Mutating an antibody Fv against a LytTR domain

An arginine at the start of a helix marked the binding site on this target, a LytTR family DNA-binding domain-containing protein from Flavobacteriaceae. All structures and outcomes here were a model's predictions, not bench measurements.

Target: MFVRSDRRMIKIDFNAIIYIESYSDYIKIHLANETITTREAISAIEAKLPKEQFIRIHRSYILSIANITSFTHEEITINNKSLPISRSYKKDVLNILEKF

Starting Fv: VH: EVKLEESGGGLVQPGGSMKLSCAASGFTFSLYYYDWVRQSPEKGLEWVAEIDYLENKLAIHYAESVKGRFTVSRDDSKSSVYLQMNSLRAEDTGIYYCSGGYSNYWGQGTLVTVSA VL: QVVLTQSPGIMSASPGEKVTITCSASSSVDQMYWFQQKPGTSPKLWIYSTSNLASGVPARFRGSGSGTSYSLTISRMEAEDAATYYCQQVDEDSETFGGGTKLEIK

Backbone model:
């Protein structure tokens, strides 16, 4: 996908994305070696992502499923970082991950 | 075979009390959270309560219409969920379902009738 | 408190017709769930995460929507699809069902 960052359109490979976070009025897209920042709504980014590869767990977080190492009913661990699952997403997350 | 089975329903007068049970089998009970959902012709499906158990604490939520009157509990050693219903009202009448497995599993329901 | 309004309340469709059932939320919601219920049976999870079909659900079903507007679509009605359909949302404090849409076969 392409996102606008620093007045440039940046191509991002879906397989390079680890997780995406909403911060204030911008999005941080975390890759293995860098973070790309863009002014977009997290829901707009979510709409561009393949559903089989990514999971929305919180109003502020979208995760690459392939990079998840463990989960509970309240949080998911991805690359040694624990991120919260909000209650509004809990049923979805558990359905997707348990059936994965 | 996964199974949820509700019991304890029946006829009760307004202001009365009743305890429902939901017995689970065919899966690891402790891995899941559970919901009580009721159904009536007037209101359709109505969520009542959720109970989850994480790291020695309960996470419990109630519908506003039952808060303070209903208490949900679970006994993992018996693979069972309970709903204690107090101060029952006519509008509490309905079929009460136990749901688990993130809404994938539902019992057959137990009928609660609150009538004078 | 989020109120879900389903439309229509009752509808009929002939075999092969496209069916659309809508669910409107009083404020923005994150996801929509759909349940199918036939008379004398318990509800069945039909669609979760707005658009994911539950296990065993025919591919003719589709869920879509965002914000306050969601829909369940059947591309071609079949007799076995006659049922009542409920939408559901989950927020941080509660869960809310829509009033249901009774779908009948003509």
């Amino acid at each position: 996908m392409f996102v606008r960052s620093d007045r440039r359109m940046i191509k991002i490979d879906f397989n390079a994305i680890i997780y995406i976070e909403s911060y204030s009025d911008y999005i941080k897209i975390h890759l293995a070696n860098e973070t790309i920042t863009t002014r977009e709504a997290i829901s707009a980014i979510e709409a561009k992502l393949p559903k089989e590869q990514f999971i929305r767990i919180h109003r502020s977080y979208i995760l690459s499923i392939a990079n998840i190492t463990s989960f509970t009913h309240e949080e998911i661990t991805i690359n040694n970082k624990s991120l919260p699952i909000s209650r509004s997403y809990k049923k979805d997350v558990l359905n997707i991950l348990e059936k994965f | 075979e996964v199974k949820l089975e509700e019991s304890g329903g029946g006829l009760v007068q307004p202001g009365g009390s009743m305890k429902l049970s939901c017995a689970a089998s065919g899966f690891t009970f402790s891995l899941y959270y559970y919901d009580w959902v009721r159904q009536s012709p007037e209101k359709g499906l109505e969520w009542v309560a959720e109970i989850d158990y994480l790291e020695n604490k309960l996470a419990i939520h109630y519908a506003e219409s039952v808060k303070g009157r209903f208490t949900v509990s679970r006994d993992d050693s018996k693979s069972s969920v309970y709903l204690q219903m107090n101060s029952l009202r006519a509008e509490d009448t309905g079929i009460y379902y136990c749901s688990g497995g993130y809404s994938n599993y539902w019992g057959q329901g137990t009928l609660v009738t609150v009538s004078a | 408190q989020v109120v879900l309004t389903q439309s229509p309340g009752i509808m009929s469709a002939s075999p092969g017709e496209k069916v659309t059932i809508t669910c409107s939320a009083s404020s923005s919601v994150d996801q929509m769930y759909w349940f199918q219920q036939k008379p004398g049976t318990s509800p069945k999870l039909w669609i979760y995460s707005t658009s994911n079909l539950a296990s065993g659900v025919p591919a003719r079903f589709r869920g879509s929507g965002s914000g306050t507007s969601y829909s369940l679509t059947i591309s071609r009605m079949e007799a076995e699809d006659a049922a009542t359909y409920y939408c559901q949302q989950v927020d941080e404090d509660s869960e809310t069902f829509g009033g249901g849409t009774k779908l009948e076969i003509k």

Binder residues are marked HC (heavy chain) or LC (light chain) and numbered sequentially along each chain; unmarked residues are the target's. The arginine, Arg87, paired with HC Glu50 and LC Glu95. The rest of its helix, out to Glu98, faced both chains, while CDR-H2 met the His73 loop. Each mutant was built on the current lead, initially the starting Fv, and compared with it.

The first mutant was HC Tyr32→Ala + HC Ser103→Ala. The CDR-H1 tyrosine had hydrogen-bonded to Glu98, and the CDR-H3 serine to Lys91. The predicted effect was to reduce binding. Neither alanine held a steady contact, and although Lys91 found a salt bridge with HC Asp35, this apparently did not make up for the lost hydroxyl bonds.

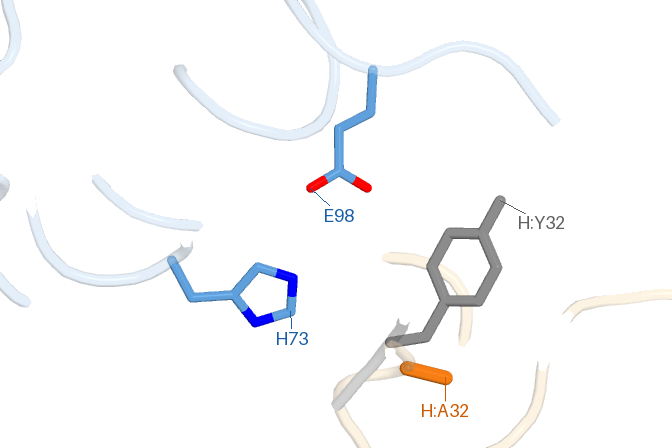
HC Tyr32→Ala near His73 and Glu98, with the old side chain gray, the new one orange and target residues blue. Throughout, dashed lines are the polar contacts of just the one model drawn; a bond that most other predictions lack is treated as absent in the text.

In HC Leu31→Arg + LC Tyr48→Phe, the CDR-H1 leucine had bonded to His73 through its backbone, and the framework tyrosine had rested on Asn95. The pair appeared beneficial to predicted binding and became the current lead. The arginine kept the backbone bond and added a salt bridge to Glu98, while the phenylalanine, lacking a hydroxyl, also reached the hydrophobic Ile96. Nearby HC residues picked up Phe100. Either mutation could have been responsible.

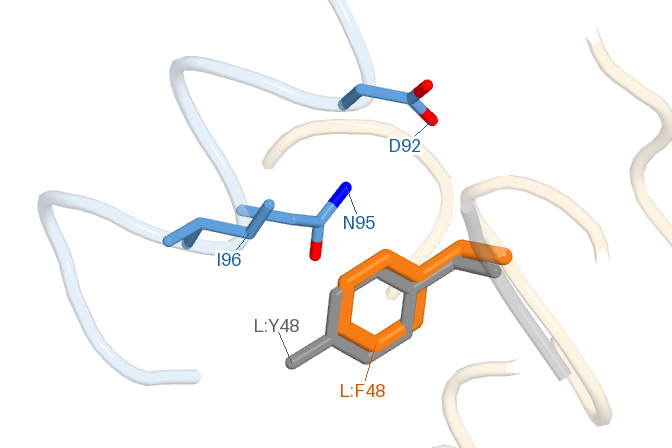
LC Tyr48→Phe with Asp92, Asn95 and Ile96.

Next came HC Tyr102→Gln + LC Ser94→Arg. The CDR-H3 tyrosine had lain across Leu94, Asn95, Glu98 and Phe100, and the CDR-L3 serine's backbone had bonded to Arg87. Predicted affinity fell. Glutamine preserved the hydrogen bonds to Asn95 and Glu98 but packed only against Leu94, suggesting that the ring's broad face mattered. The arginine kept the backbone bond, though its charge may have been unwelcome beside Arg87.

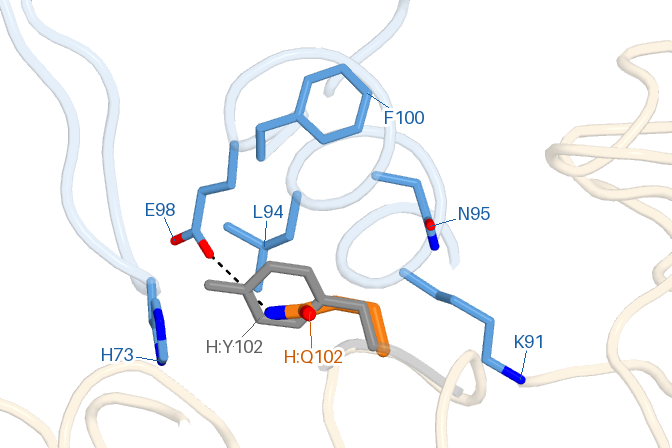
HC Tyr102→Gln with Leu94, Asn95, Glu98 and Phe100.

HC Asn104→Thr + LC Gln31→Val replaced two amides. The CDR-H3 asparagine had bonded to Asn95 and touched Phe100; the CDR-L1 glutamine had bonded to the Ser88 backbone and touched Tyr89 and Asp92. Together they cut modelled binding sharply. Threonine lost steady contact, valine kept only Tyr89, and HC Tyr102 lost its bond to Asn95. Short, branched side chains probably could not match the amides' reach.

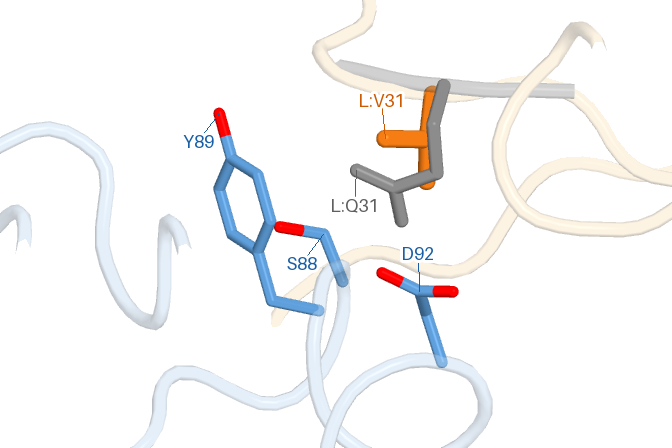
LC Gln31→Val with Ser88, Tyr89 and Asp92.

HC Tyr102→Leu + LC Ser49→Asn + LC Glu92→Arg changed the ring over Leu94, a CDR-L2 serine bonded to Asp92, and a CDR-L3 glutamate bonded to the backbone of Arg87 and Ser88. The combination appeared severely detrimental to predicted binding. The model could not place this mutant reliably, so no contacts explained the result, though repulsion between the new arginine and Arg87 was plausible.

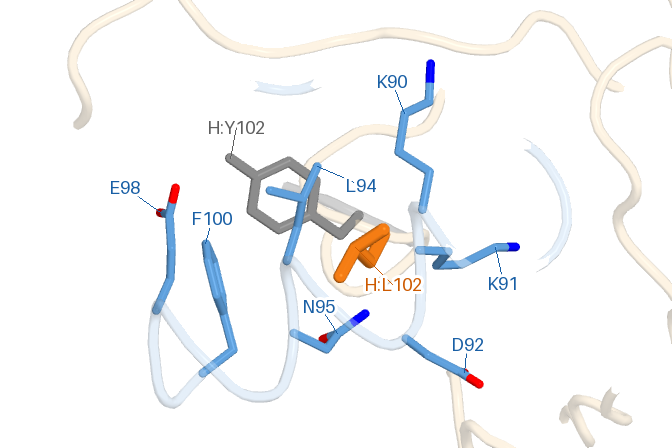
HC Tyr102→Leu laid onto the lead's pose, with Lys91, Leu94, Asn95 and Glu98.

HC Tyr102→Leu + HC Tyr105→Ser removed both that central ring and a CDR-H3 neighbour that had touched Phe100. Computed affinity dropped. Leucine reached only Glu98, serine made no lasting contact, and the loop's side-chain bonds to Lys91 and Asn95 disappeared. Hydrophobicity alone seemed insufficient at HC 102, although the second lost ring may have contributed.

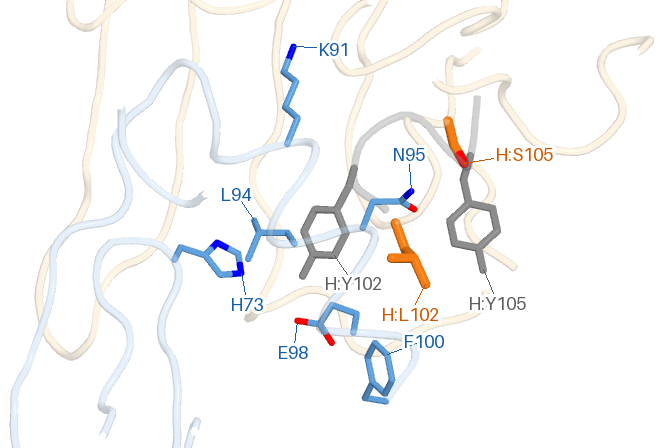
HC Tyr102→Leu + HC Tyr105→Ser with Lys91, Asn95, Glu98 and Phe100.

HC Tyr102→Trp + LC Ser51→Ala enlarged the ring on the helix and trimmed a CDR-L2 serine that had bonded to Lys51. The modelled effect was weaker binding. Tryptophan covered Leu94, Asn95 and Glu98 and reached His73, but gave up Phe100 and the Glu98 hydrogen bond. Alanine left Lys51 behind. The cost could have come from excess bulk or from the missing serine bond.

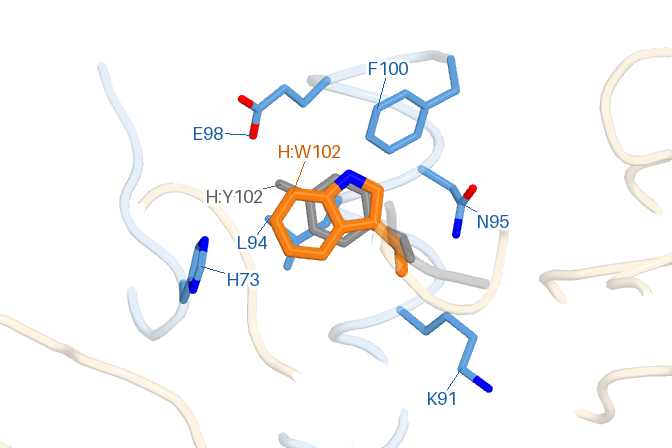
HC Tyr102→Trp with His73, Leu94, Asn95, Glu98 and Phe100.

In LC Gln31→Pro + LC Val90→Asn, the glutamine had contacted Ser88, Tyr89 and Asp92, and the CDR-L3 valine had leaned on Arg87. The pair appeared inconsequential for predicted binding, and the lead was retained. Proline still touched Tyr89 and Asp92, while asparagine shifted to Ser88. The glutamine's hydrogen bond therefore looked dispensable, so the earlier valine mutant more likely suffered from poorer packing or from losing HC Asn104.

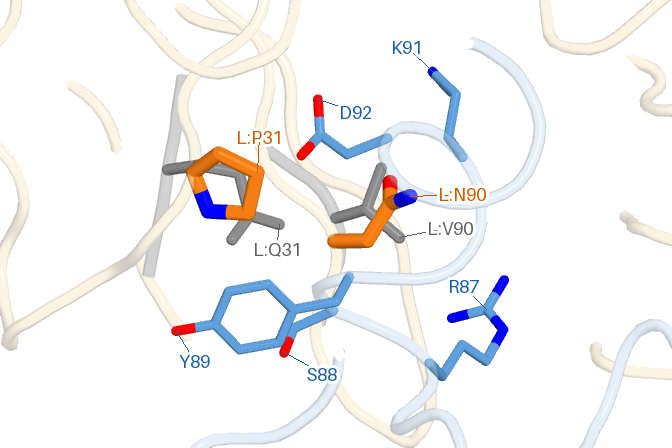
LC Gln31→Pro + LC Val90→Asn with Arg87, Ser88, Tyr89 and Asp92.

HC Tyr102→Phe + LC Ser28→Pro + LC Phe48→Leu altered the tyrosine bonded to Glu98, a CDR-L1 serine with no stable contact, and the ring on Asn95 and Ile96. Predicted affinity rose, and this mutant became the current lead. Phenylalanine kept the packing on Leu94, Asn95 and Glu98, and HC Tyr32 supplied a Glu98 bond, although the Phe100 contacts went. Leucine settled against Lys91, Asp92 and Asn95, perhaps fitting the helix better than a flat ring. Proline stayed off the target. No single mutation could be credited.

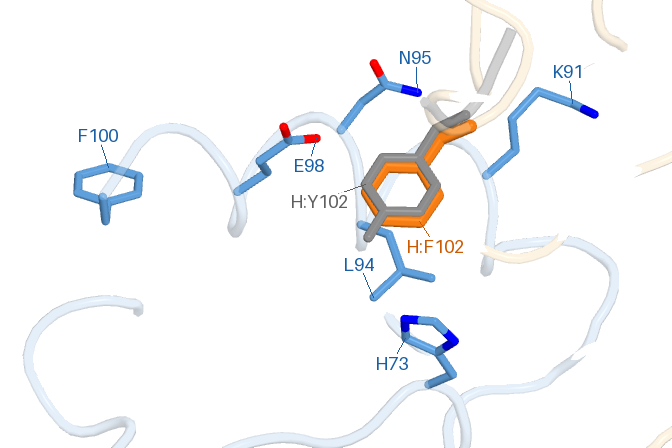
HC Tyr102→Phe with Leu94, Asn95, Glu98 and Phe100.

HC Arg31→Ser + HC Tyr32→Ser + HC Tyr33→Ala shrank CDR-H1 residues that had contacted, respectively, His73, Glu98, and Lys90 with Leu94. The computed effect was to reduce binding. The backbone bond to His73 survived, but HC Ser32 only grazed His73 and the alanine lost contact. HC Phe102 slipped off Asn95 and Glu98, suggesting that the tyrosines also helped position CDR-H3.

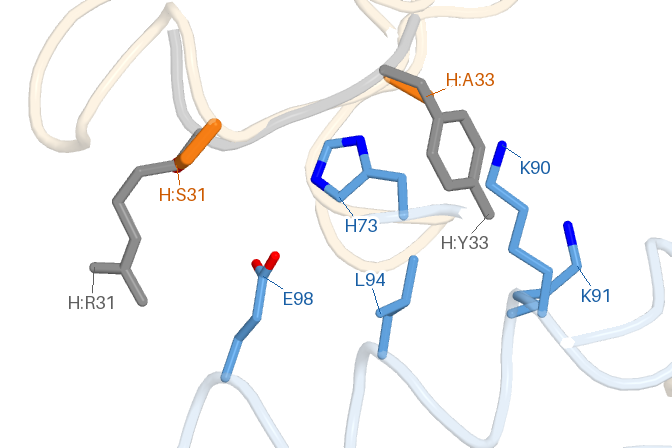
HC Tyr33→Ala + HC Arg31→Ser with His73, Lys90, Leu94 and Glu98.

HC Tyr33→Arg + LC Asp93→Leu replaced the ring against Lys90 and Leu94 and a CDR-L3 aspartate that had just brushed Arg87. This appeared highly detrimental to modelled binding, and no dependable complex emerged. Contacts could not explain it, but adding a cation near Lys90 and removing an anion near Arg87 both ran against the local charge.

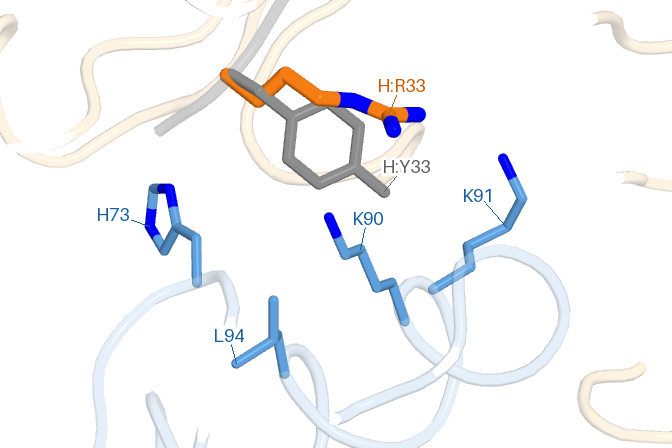
HC Tyr33→Arg with His73, Lys90, Lys91 and Leu94.

In HC Phe102→Ile + LC Ser49→Phe, the ring had covered Leu94, Asn95 and Glu98, and the serine had bonded to Asp92. Expected affinity fell steeply. The binding mode was too uncertain to read contacts from. Isoleucine may have covered the helix poorly, as leucine had, and phenylalanine may have crowded Asp92 while offering it no hydrogen bond.

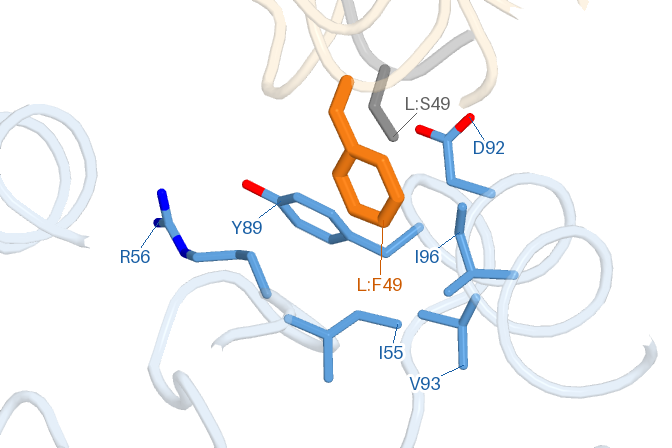
LC Ser49→Phe with Tyr89, Asp92, Val93 and Ile96.

HC Tyr32→Arg + LC Tyr33→Asp + LC Glu95→Asp changed a partner of Glu98, a CDR-L1 ring touching Lys91 and bonded to the Ser88 backbone, and a CDR-L3 salt bridge to Arg87. The predicted effect was a large loss of binding. LC Asp33 paired with Lys91, but the arginine merely skimmed His73, LC Asp95 scarcely reached Arg87, and HC Tyr33 left Lys90 and Leu94. Matching charges evidently could not substitute for shape and reach.

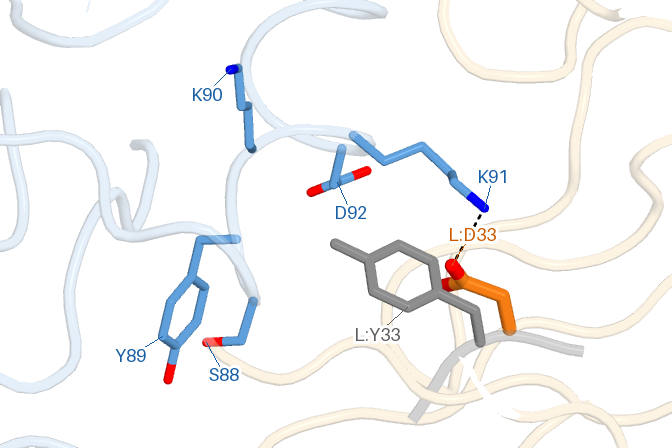
LC Tyr33→Asp with Ser88, Tyr89, Lys91 and Asp92.

LC Leu48→Phe + LC Ser94→Arg altered the leucine on Lys91, Asp92 and Asn95 and the serine whose backbone bonded to Arg87. The pair appeared detrimental to predicted binding. The ring returned to Asn95 and Ile96, HC Tyr32 lost Glu98, and the arginine kept the backbone bond. This fitted a preference for leucine, but LC Arg94 had also been present in an earlier unfavorable mutant.

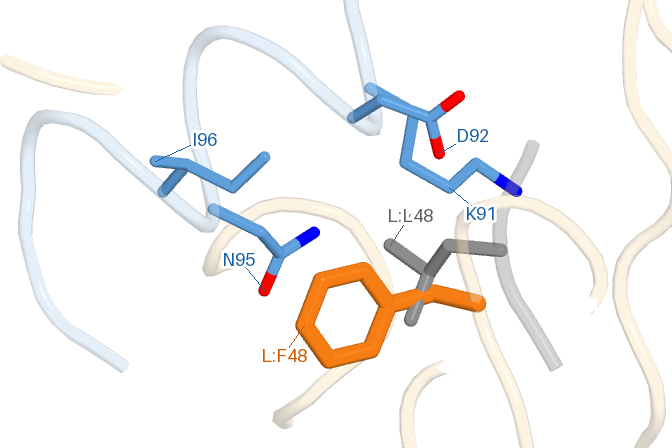
LC Leu48→Phe with Lys91, Asp92, Asn95 and Ile96.

HC Glu50→Val + LC Asp91→Glu involved two partners of Arg87, a CDR-H2 salt bridge and a CDR-L3 backbone bond. Modelled affinity dropped sharply. The backbone bond persisted, whereas valine hardly touched Arg87, and HC Tyr32 lost Glu98. Removing a counter-charge from the enclosed arginine was the likelier cause.

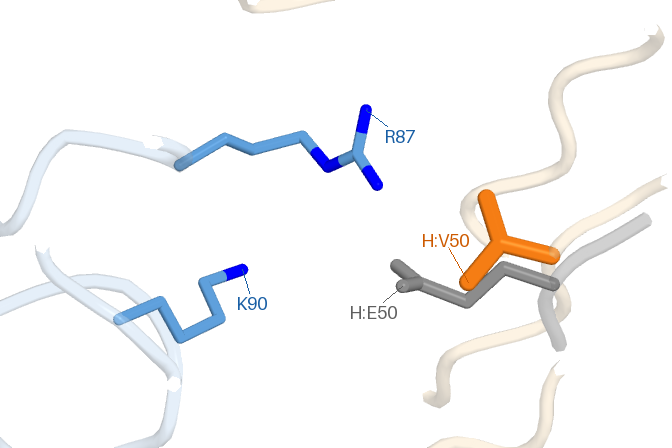
HC Glu50→Val with Arg87 and Lys90.

HC Arg31→Leu + HC Leu54→Glu + HC Phe102→Tyr changed the residue backbone-bonded to His73, a CDR-H2 leucine on His73 and Glu74, and the ring over Leu94. It did essentially nothing to predicted binding, and the lead stayed. The backbone bond held, glutamate made no steady contact, and tyrosine bonded to His73 and regained Phe100. Since both earlier HC mutations were undone at no net cost, the lead's advantage plausibly lay in the light chain.

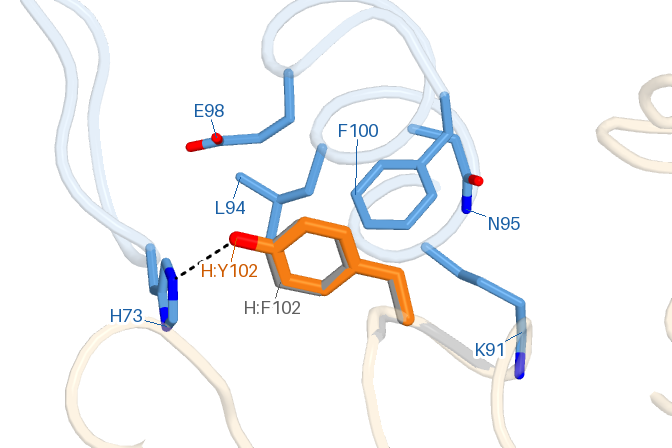
HC Phe102→Tyr with His73, Leu94, Glu98 and Phe100.

HC Leu54→Gly + LC Leu48→Tyr replaced the leucine on the His73 loop and the one against Lys91, Asp92 and Asn95. This appeared strongly detrimental to computed binding. Glycine lost contact, tyrosine only grazed Asp92, and HC Tyr32 again let go of Glu98. Because the HC Leu54 contacts had seemed expendable, suspicion fell on the tyrosine, though glycine could also have loosened CDR-H2.

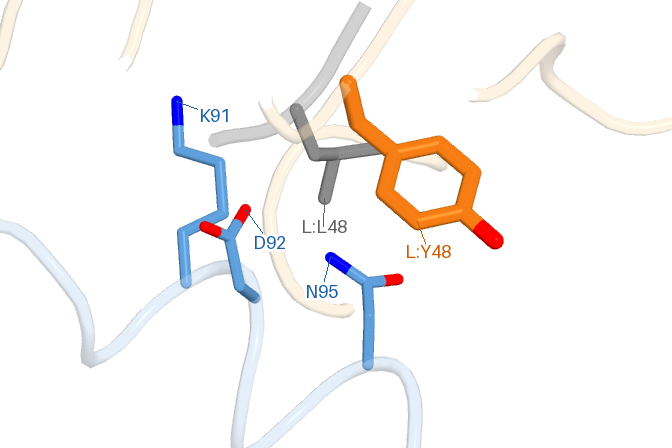
LC Leu48→Tyr with Lys91, Asp92 and Asn95.

HC Glu50→Asp + LC Tyr33→Trp + LC Ser49→Asp changed partners of Arg87, of Ser88 and Lys91, and of Asp92, respectively. Predicted affinity fell a long way. HC Asp50 kept the salt bridge, and tryptophan touched Lys91 and bonded to Asp92. LC Asp49, however, set a negative charge against Asp92 where a hydrogen bond had been, making repulsion the likeliest explanation.

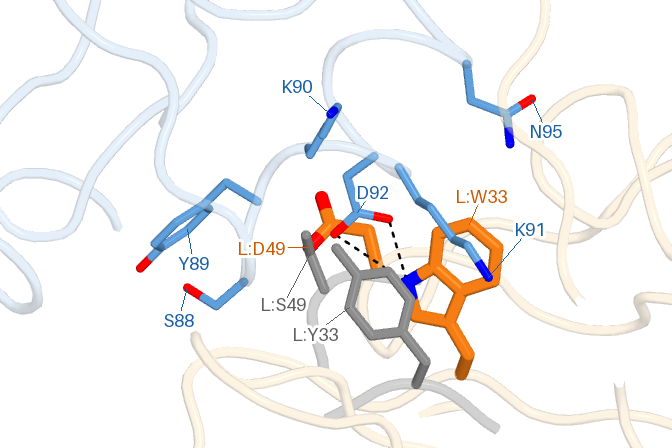
LC Tyr33→Trp + LC Ser49→Asp with Ser88, Lys91 and Asp92.

The best design overall carried HC Leu31→Arg + HC Tyr102→Phe + LC Ser28→Pro + LC Tyr48→Leu. It was predicted to bind better than the start, with moderate confidence in the interface. The Glu98 salt bridge from HC Arg31 had not persisted.

Final Fv: VH: EVKLEESGGGLVQPGGSMKLSCAASGFTFSRYYYDWVRQSPEKGLEWVAEIDYLENKLAIHYAESVKGRFTVSRDDSKSSVYLQMNSLRAEDTGIYYCSGGFSNYWGQGTLVTVSA VL: QVVLTQSPGIMSASPGEKVTITCSASSPVDQMYWFQQKPGTSPKLWILSTSNLASGVPARFRGSGSGTSYSLTISRMEAEDAATYYCQQVDEDSETFGGGTKLEIK

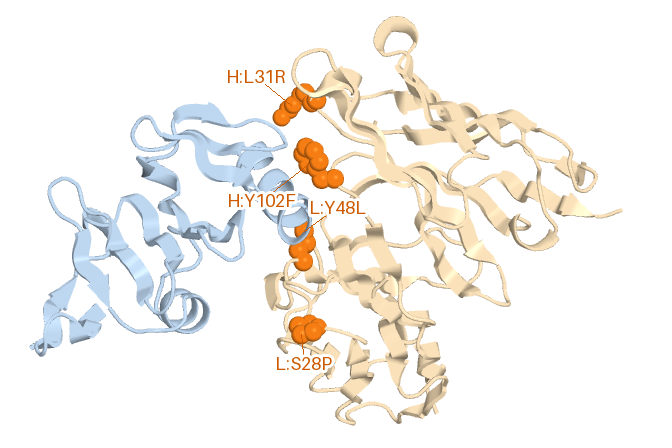
The final complex, with the target pale blue, the binder pale orange and side chains that differ from the start as orange spheres.

The predictions favored a close fit along the helix from Arg87 to Glu98, though every preference was inferred from combined mutations. Arg87 was best served by glutamates at HC 50 and LC 95, together with the CDR-L3 backbone. Leu94, Asn95 and Glu98 suited phenylalanine or tyrosine at HC 102, flanked by tyrosines at HC 32 and HC 33. Lys91, Asp92 and Asn95 favored leucine at LC 48, tyrosine at LC 33, and small hydrogen-bonding partners: LC Ser49, HC Ser103 and HC Asn104. HC 31, HC 54, LC 31 and LC 90 tolerated some variation. The predictions argued against new positive charge near Arg87 or Lys90, an acid or a bulky group at LC 49 beside Asp92, a ring at LC 48, and a non-aromatic or oversized residue at HC 102.